# An antibody Fv against a stress-response A/B barrel protein

The target was a stress-response A/B barrel domain-containing protein, possibly just one domain of it: MIRHIVMFSCKQEADRDTIYRGLSVLTQIRHAALLEISYNEKIDQIANDIDIIVYGEFATIEDFRAYKADPIYQQSIDLVRHLRDVRVAADYTVSNATRDVVTA

The starting Fv had these chains: VH: EVQLLESGGDLIQPGGSLRLSCAASGVTLSVRIMSWVRQAPGKGLEWVSIIKILDQTQYADSVKGRFTISRDNSKNTLYLQMHSLRAEDTAVYYCARFTPRRGLDVWGKGTTVTVSS VL: DIVMTQSPSFLSASVGDRVTITCRASQGVSRWLAWYQQKPGKAPKLLIQAASTLASGVPSRFSGSGSGTEFTLTISSLQPEDFATYYCQQYYPYRLTFGQGTKVEIK

In silico complex, binder last:
Amino acid sequence: MIRHIVMFSCKQEADRDTIYRGLSVLTQIRHAALLEISYNEKIDQIANDIDIIVYGEFATIEDFRAYKADPIYQQSIDLVRHLRDVRVAADYTVSNATRDVVTA
Amino acid sequence: EVQLLESGGDLIQPGGSLRLSCAASGVTLSVRIMSWVRQAPGKGLEWVSIIKILDQTQYADSVKGRFTISRDNSKNTLYLQMHSLRAEDTAVYYCARFTPRRGLDVWGKGTTVTVSS
Amino acid sequence: DIVMTQSPSFLSASVGDRVTITCRASQGVSRWLAWYQQKPGKAPKLLIQAASTLASGVPSRFSGSGSGTEFTLTISSLQPEDFATYYCQQYYPYRLTFGQGTKVEIK
């Protein structure tokens, strides 16, 4: 399981919803096991510079590569690139993470 | 809670036109894929049309050229414009949200279209 | 379009029975198959998504299996509220198609 986290800020607040819609086309790509687009709730007490989050889970690296190779992925980039300011991304494999989970 | 409410069903003569509406609450239609599904009296479910996030559309062969799916994002409302109606278009029409990994996961209550002379 | 064929079209059963409904696709649809339950006068409800995953709030007596072209819905112990019509539906391409339905009635 690969977790894919991408965070965006907006050049202008007025473009926030346009960026959100441009990112939402990514949900049309089925290679992810889970794909979510959300506004940042801005609950953190130290830093709230990020406006929108994309979170994805992929069963395999092959699924992740297929997701990024899908034409819709590039279409989303083209819709958003000129409106977003910061883009930061991180990926990790769940089996390499230190985890502490509550038993169900 | 997500709710979908269809309206605009009526009794109409063959060859007539009708526009169905689907008002959505608890969901923003501009970032969702939406579909129309119909059910003729005593018959099974039949897919009618789908509209993707960037307004790309597809239609069942039985309605292509006669029906147009659209939406007004400012009103959060989905539409089905129907022209050249035939007796076989008589059905309950449902709007539904399509989620590519889950299918049609939210349905409206339906609106009835009756096409007869 | 991908033709979906359900079997049987009609089924008579008693409370407590194990019920099995099959669905066959004319082309491979991977895991992108859903099952819906519909009661008279009501909209369909999603039961099973992605061939085998229960939708939220669906009782564990329902299960789905299959991949590609052959799929099965099973009710392990039929309850009075399960008498309904069941539809399979493929959503591999965005040209969605339904099976003809299976009506489950009380014996």
């Amino acid at each position: 399981m690969i977790r894919h986290i991408v965070m965006f800020s907006c050049k202008q607040e007025a473009d926030r919803d346009t960026i959100y819609r441009g990112l939402s086309v990514l949900t049309q790509i089925r290679h992810a096991a889970l794909l979510e687009i959300s506004y940042n709730e801005k609950i953190d007490q130290i830093a709230n510079d990020i406006d929108i989050i994309v979170y994805g889970e992929f069963a395999t690296i092959e699924d992740f590569r297929a997701y990024k190779a899908d034409p819709i992925y590039q279409q989303s980039i083209d819709l958003v690139r000129h409106l977003r300011d910061v883009r930061v991304a991180a990926d990790y494999t769940v089996s390499n993470a230190t985890r502490d989970v509550v038993t169900a | 809670e997500v709710q979908l409410l269809e309206s605009g069903g009526d009794l109409i003569q063959p060859g007539g036109s009708l526009r169905l509406s689907c008002a959505a609450s608890g969901v923003t239609l501009s970032v969702r894929i939406m579909s129309w599904v119909r059910q003729a009296p005593g018959k099974g479910l039949e897919w009618v049309s789908i509209i993707k996030i960037l307004d790309q559309t597809q239609y069942a062969d039985s309605v292509k050229g006669r029906f147009t799916i659209s939406r007004d994002n400012s009103k959060n409302t989905l539409y089905l414009q129907m022209h050249s109606l035939r007796a076989e278009d008589t059905a309950v029409y449902y709007c539904a949200r399509f989620t590519p990994r889950r299918g049609l996961d939210v349905w409206g209550k339906g609106t009835t279209v009756t096409v007869s002379s | 379009d991908i033709v979906m064929t359900q079997s049987p079209s009609f089924l008579s059963a008693s409370v407590g029975d194990r019920v099995t409904i099959t669905c066959r696709a004319s082309q491979g649809v991977s895991r992108w198959l859903a099952w819906y339950q519909q009661k008279p006068g009501k909209a369909p409800k999603l039961l099973i998504q992605a061939a085998s995953t229960l939708a939220s709030g669906v009782p564990s007596r329902f299960s789905g299996s299959g991949s590609g072209t052959e799929f099965t819905l099973t009710i392990s112990s039929l309850q009075p509220e399960d008498f309904a019509t069941y539809y399979c539906q493929q959503y591999y391409p965005y040209r969605l198609t339904f099976g003809q339905g299976t009506k489950v009635e009380i014996k």

All structures and outcomes here came from computation, not measurement. Numbering runs sequentially along each chain. Antibody residues carry a VH or VL prefix, and unprefixed residues belong to the target.

The site comprised a helical stretch bearing Y20, R21, S24, V25 and Q28, a loop bearing R30 and A32, and nearby helical residues Q75 and L79. CDR-H1 and CDR-H2 lay against the helices, where VH D55 formed a salt bridge with R21. CDR-H3 and the VL loops gathered around R30.

Each design was built on the best so far, called the reference, and compared with it.

## 1. VH S30N, VL Y91R and VL Y92V

These changes were predicted to diminish binding. Originally, VH S30 made a backbone hydrogen bond to R21, and both VL tyrosines made backbone bonds to R30. The variant could not be placed reliably. An arginine near R30 may have been repelled, but no change was tested alone.

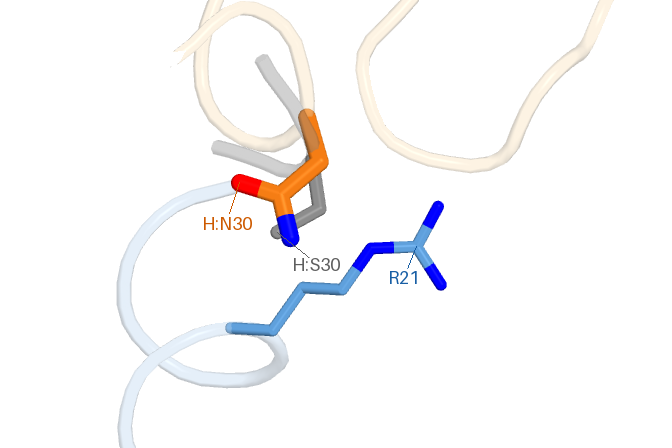
VH S30N is shown beside target R21, with the old side chain gray, the new one orange and the target blue. Each close-up shows one of several predicted models, with close polar atoms joined by dashes; the discussion ignores those that don't recur across predictions.

## 2. VH T28P

This change was predicted to be tolerated, with no clear gain, so the reference stayed. Neither threonine nor proline at this CDR-H1 position kept a steady hold on the target.

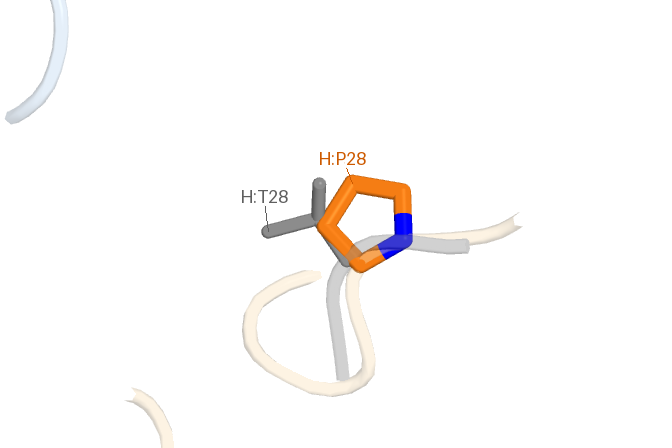
VH T28P is shown with no target residue near enough to draw.

## 3. VH V31Y, I53Q and R101V

This design underperformed badly in silico. VH V31 had rested against Y20, R21 and S24, VH I53 against S24, V25 and Q28, and VH R101 had hydrogen-bonded to the backbone of T27, I29 and A32. No dependable pose emerged. Added bulk, added polarity and the loss of a hydrogen-bond donor were all plausible causes.

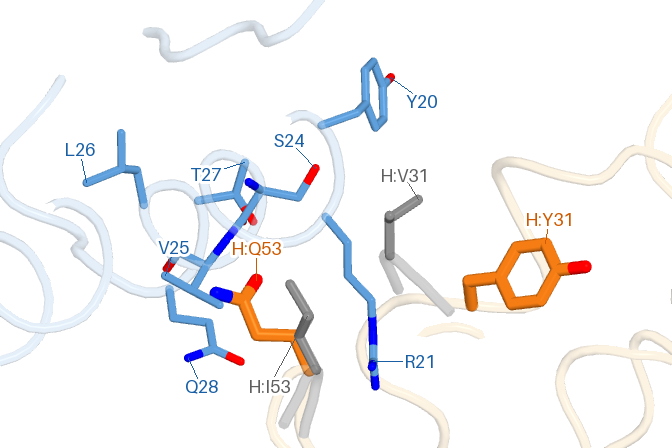
VH I53Q and V31Y are laid onto the earlier pose, near target Y20, R21, S24, V25 and Q28.

## 4. VH V31W, VH K52Q and VL Y91W

The combination was predicted to be damaging. The pose shifted: VH W31 met R21, G22 and L79, leaving Y20 and S24, and VH 52 traded a glancing contact with Q28 for others with P71 and Q75. VL W91 only brushed R30, losing the backbone bond. New contacts, including VH Q56 with Q75, apparently did not compensate.

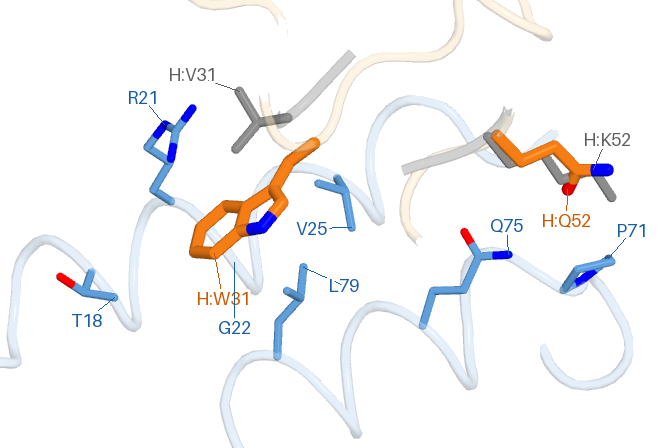
VH V31W and K52Q are shown with the old binder laid onto the new pose, near target R21, G22, P71, Q75 and L79.

## 5. VH S30F, P100A and R101K

This design outperformed the reference in silico and replaced it. VH F30 kept the backbone bond to R21 and added packing against D17 and R21, perhaps because a ring can cover the flat face of an arginine. In CDR-H3, VH A100 kept its backbone bond to R30 but leaned on Q28 instead. Of the backbone bonds made by VH R101, the lysine retained only that to A32. Hydrogen bonds from VH I53, VL Y92 and VL Y94 also disappeared, so the gain came despite lost bonds and could not be assigned to one change.

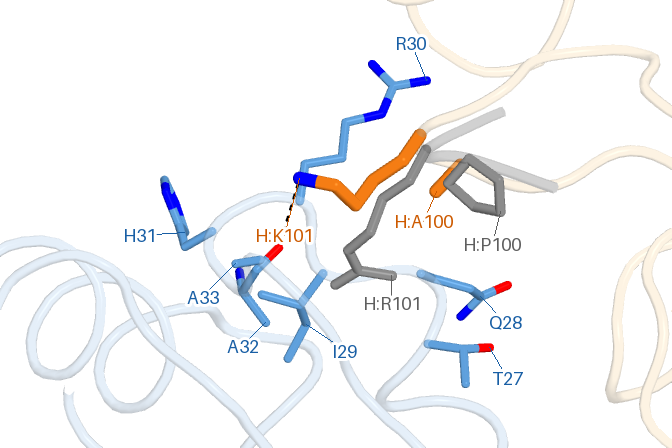
VH R101K and P100A are shown near target T27, Q28, I29, R30 and A32.

## 6. VH F98R

Arginine here was predicted to diminish binding sharply. The CDR-H3 phenylalanine had only grazed R30, yet without it the Fv found no convincing placement. Two positive charges may have repelled each other, or the ring may have supported the loop.

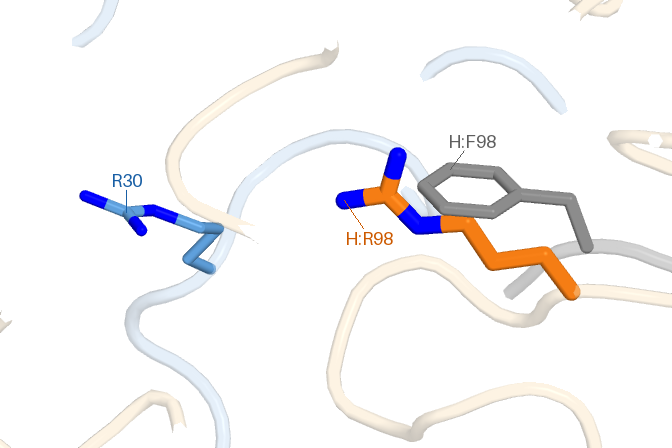
VH F98R is shown beside target R30.

## 7. VH F98Y

Tyrosine was predicted to boost binding and was carried forward. It turned the faint contact with R30 into a hydrogen bond, probably through its hydroxyl, while keeping an uncharged ring. VL Y94 also gained a hydrogen bond to Q28, although VH I53 stopped packing there.

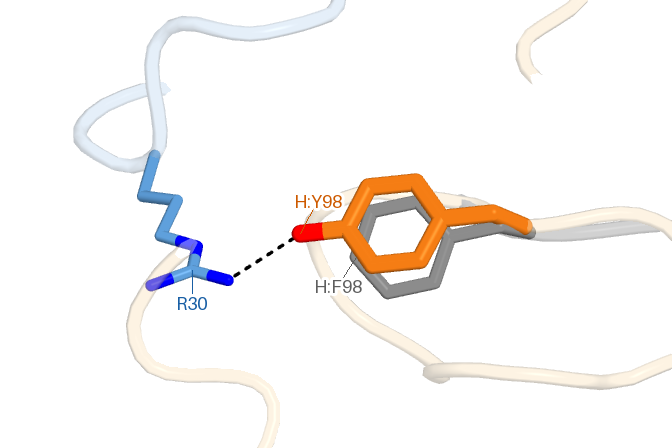
VH F98Y is shown beside target R30.

## 8. VH T28P, R32Q and I33V

These CDR-H1 changes were predicted to be advantageous, and the design became the reference. VH 28 and VH 32 had no steady target contact before or after. The shorter VH V33 drew back from Q28, VH I53 regained its packing there, and VH F30 lost its backbone bond to R21. The contacts did not explain the gain well. Removing a positive charge may have suited a site containing R21 and R30.

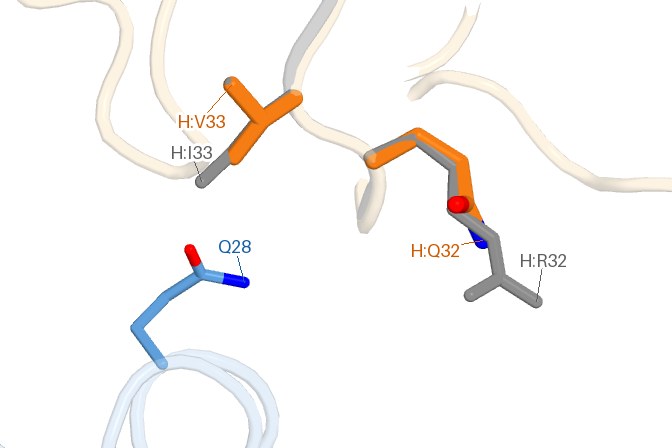
VH I33V and R32Q are shown with target Q28.

## 9. VH K52S, VH Y98R and VL R31K

The design underperformed heavily in silico. VH K52 had made no lasting contact and VL R31 had only skimmed R30, whereas VH Y98 had hydrogen-bonded to it. The variant's pose was unresolved. Given design 6, arginine at VH 98 was the leading suspect.

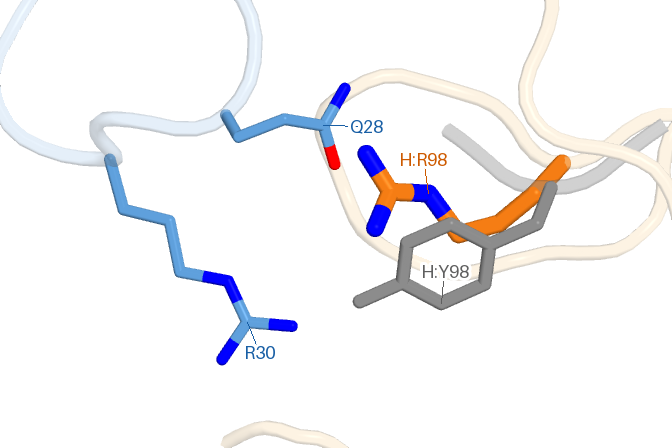
VH Y98R is laid onto the earlier pose, near target Q28 and R30.

## 10. VH I53L, VH L54Y and VL Y91S

A large loss of binding was predicted for this set. In CDR-H2, VH I53 had covered S24, V25 and Q28, and VH L54 had covered V25 and L79. VL Y91 had made a backbone bond to R30. With no trustworthy pose, the altered packing and the missing VL ring could not be told apart as causes.

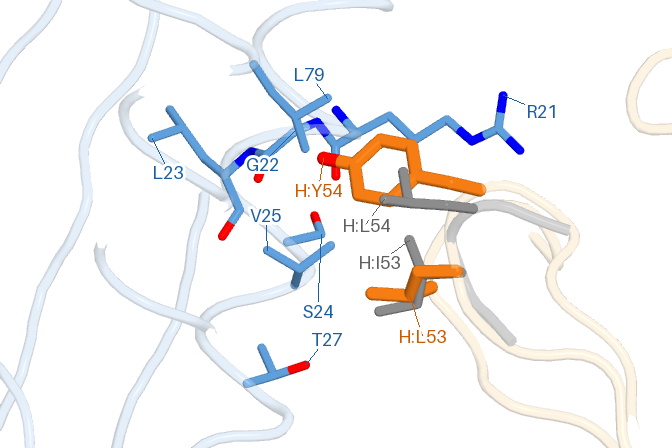
VH I53L and L54Y are laid onto the earlier pose, near target R21, S24, V25 and L79.

## 11. VH F30L, V31I and D55N

Together these were predicted to be severely damaging. VH L30 touched only R21, where the ring had also reached D17 and Y20. VH I31 kept Y20 and S24 but lost R21, and VH N55 reduced the salt bridge to a neutral hydrogen bond. All three seemed to loosen the grip around R21, and VL Y94 also lost its bond to Q28.

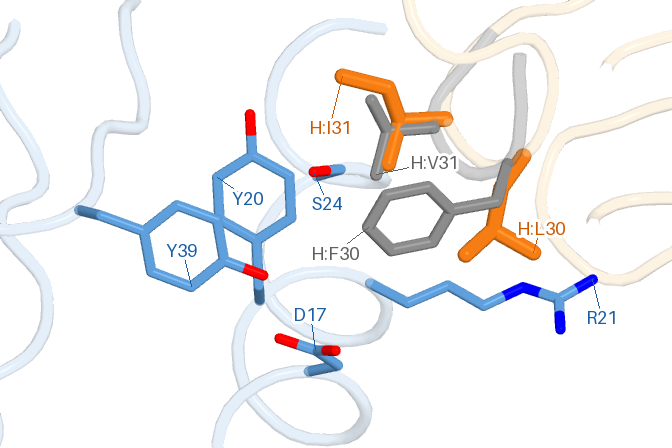
VH V31I and F30L are shown near target D17, Y20, R21 and S24.

## 12. VH Y98R

Alone, this change was predicted to diminish binding greatly. It removed the tyrosine that had bonded to R30 and left no credible pose. Arginine at this position was therefore enough to account for design 9.

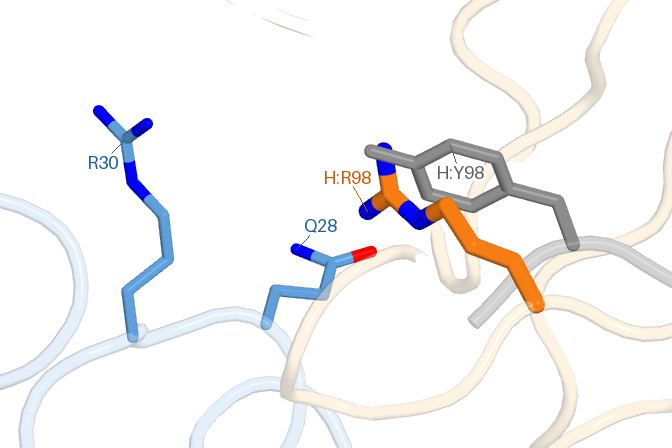
VH Y98R is shown near target Q28 and R30.

## 13. VH I53K

The lysine variant underperformed by a wide margin in silico. It kept the backbone bond to R21 and the packing on S24 and V25, lost Q28, and added hydrogen bonds to T27 and the S24 backbone. Those bonds probably could not repay the cost of partly burying a charge where isoleucine had fitted.

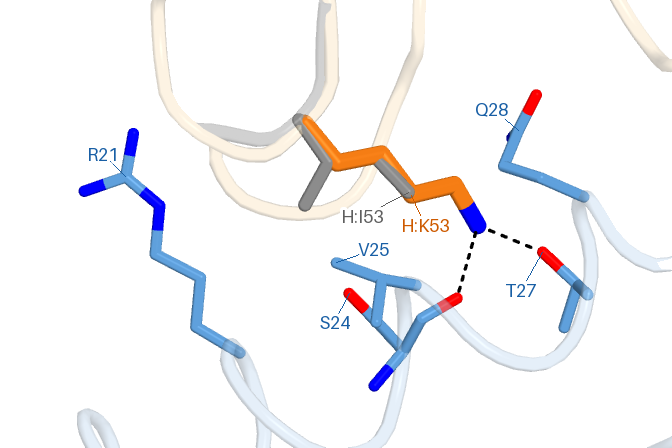
VH I53K is shown near target R21, S24, V25, T27 and Q28.

## 14. VH V33I, VH A100P and VL W32F

These changes were predicted to be strongly damaging. The two reversions restored earlier contacts, VH I33 with Q28 and VH P100 with R30, while VL F32 met R30 as tryptophan had. Backbone bonds appeared elsewhere, but Q28 lost its contacts with VH 100 and VL Y94. That loss or the smaller VL ring may have mattered, though the cause remained unclear.

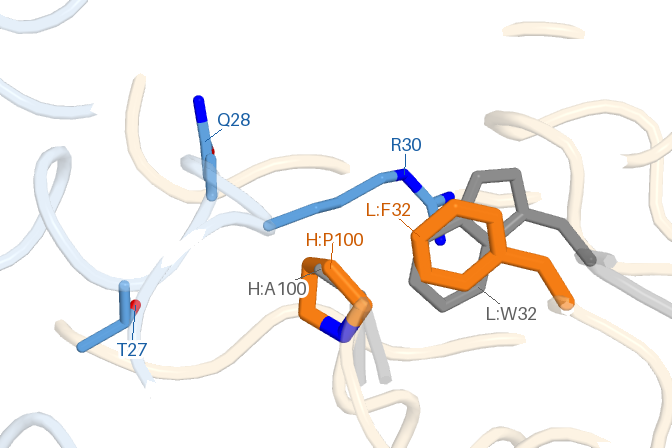
VH A100P and VL W32F are shown near target T27, Q28 and R30.

## 15. VL R31K

Predicted binding was essentially unchanged, and the reference stood. Lysine preserved the charge of this CDR-L1 residue and gave up only a marginal contact with R30.

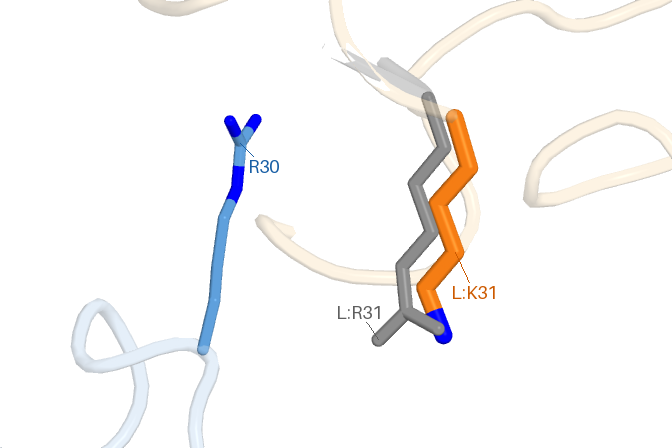
VL R31K is shown beside target R30.

## 16. VL V29I, R31K and P93N

This trio was predicted to be tolerated, without displacing the reference. VL 29 stayed clear of the target, while VL 31 lost its light touch on R30 and VL 93 its packing there. Both contacts thus appeared dispensable.

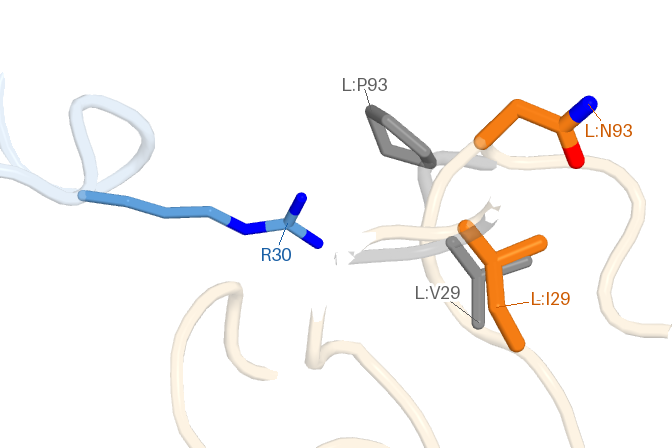
VL P93N and V29I are shown with target R30.

## 17. VH V31W

Tryptophan underperformed valine in silico. It kept Y20 and R21 and reached D17 and Y39, but lost S24, and VH F30 no longer met Y20. The large ring may have crowded its neighbor, consistent with the poor showing of bulky residues here in designs 3 and 4.

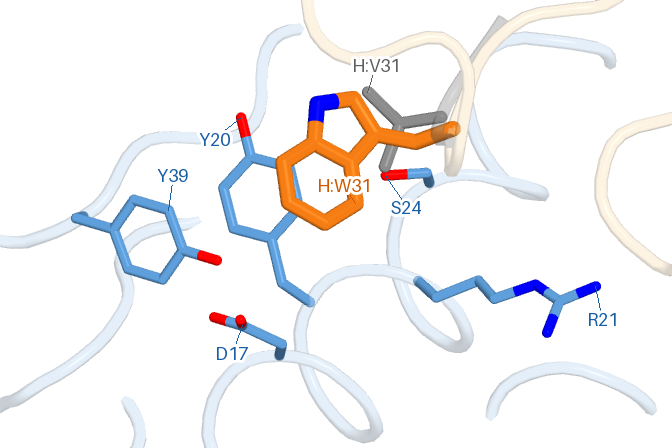
VH V31W is shown near target D17, Y20, R21, S24 and Y39.

## 18. VH L54Y

The change was predicted to be neutral and was not kept. Tyrosine retained V25 and L79, added packing on R21 and G22, and hydrogen-bonded to the G22 backbone. VH F30 regained its bond to R21, while VH I53 lost Q28, so gains and losses may have balanced. This suggested that design 10 had suffered from its other changes or from the combination.

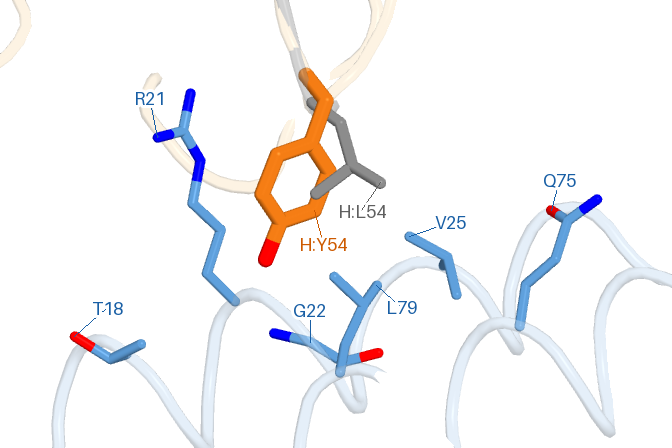
VH L54Y is shown near target R21, G22, V25 and L79.

## The resulting Fv and the target's preferences

The best overall was design 8: VH: EVQLLESGGDLIQPGGSLRLSCAASGVPLFVQVMSWVRQAPGKGLEWVSIIKILDQTQYADSVKGRFTISRDNSKNTLYLQMHSLRAEDTAVYYCARYTAKRGLDVWGKGTTVTVSS VL: DIVMTQSPSFLSASVGDRVTITCRASQGVSRWLAWYQQKPGKAPKLLIQAASTLASGVPSRFSGSGSGTEFTLTISSLQPEDFATYYCQQYYPYRLTFGQGTKVEIK

It carried VH T28P, S30F, R32Q, I33V, F98Y, P100A and R101K. It far outperformed the starting Fv in silico, although its modelled interface was only moderately certain.

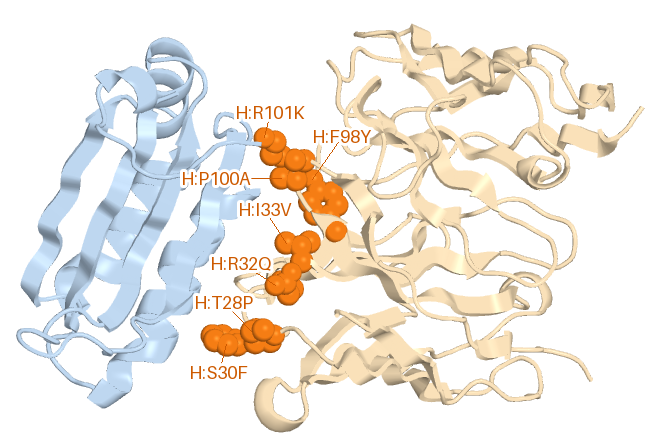
The whole final complex is shown with the target pale blue, the binder pale orange and the side chains that differ from the start as orange spheres.

Along the helices, the predictions favored a compact valine at VH 31 and a nonpolar isoleucine at VH 53, with room for leucine or tyrosine at VH 54. Around R21 they favored an aromatic VH F30 and an acidic VH D55, though neither was tested alone.

At R30, the clearest predicted preference was tyrosine at VH 98, an uncharged ring able to hydrogen-bond. It was supported by VH A100, VL W32 and VL Y91, with VL Y94 holding Q28 and VH K101 bonding to the backbone of A32 and A33. Those roles rested on contacts and combined changes, while VH 28 and VL 29, 31 and 93 appeared permissive.

The predictions argued against a positive charge at VH 53 or VH 98 and a bulky ring at VH 31. They favored side chains that matched the local shape and charge over those that merely added contacts.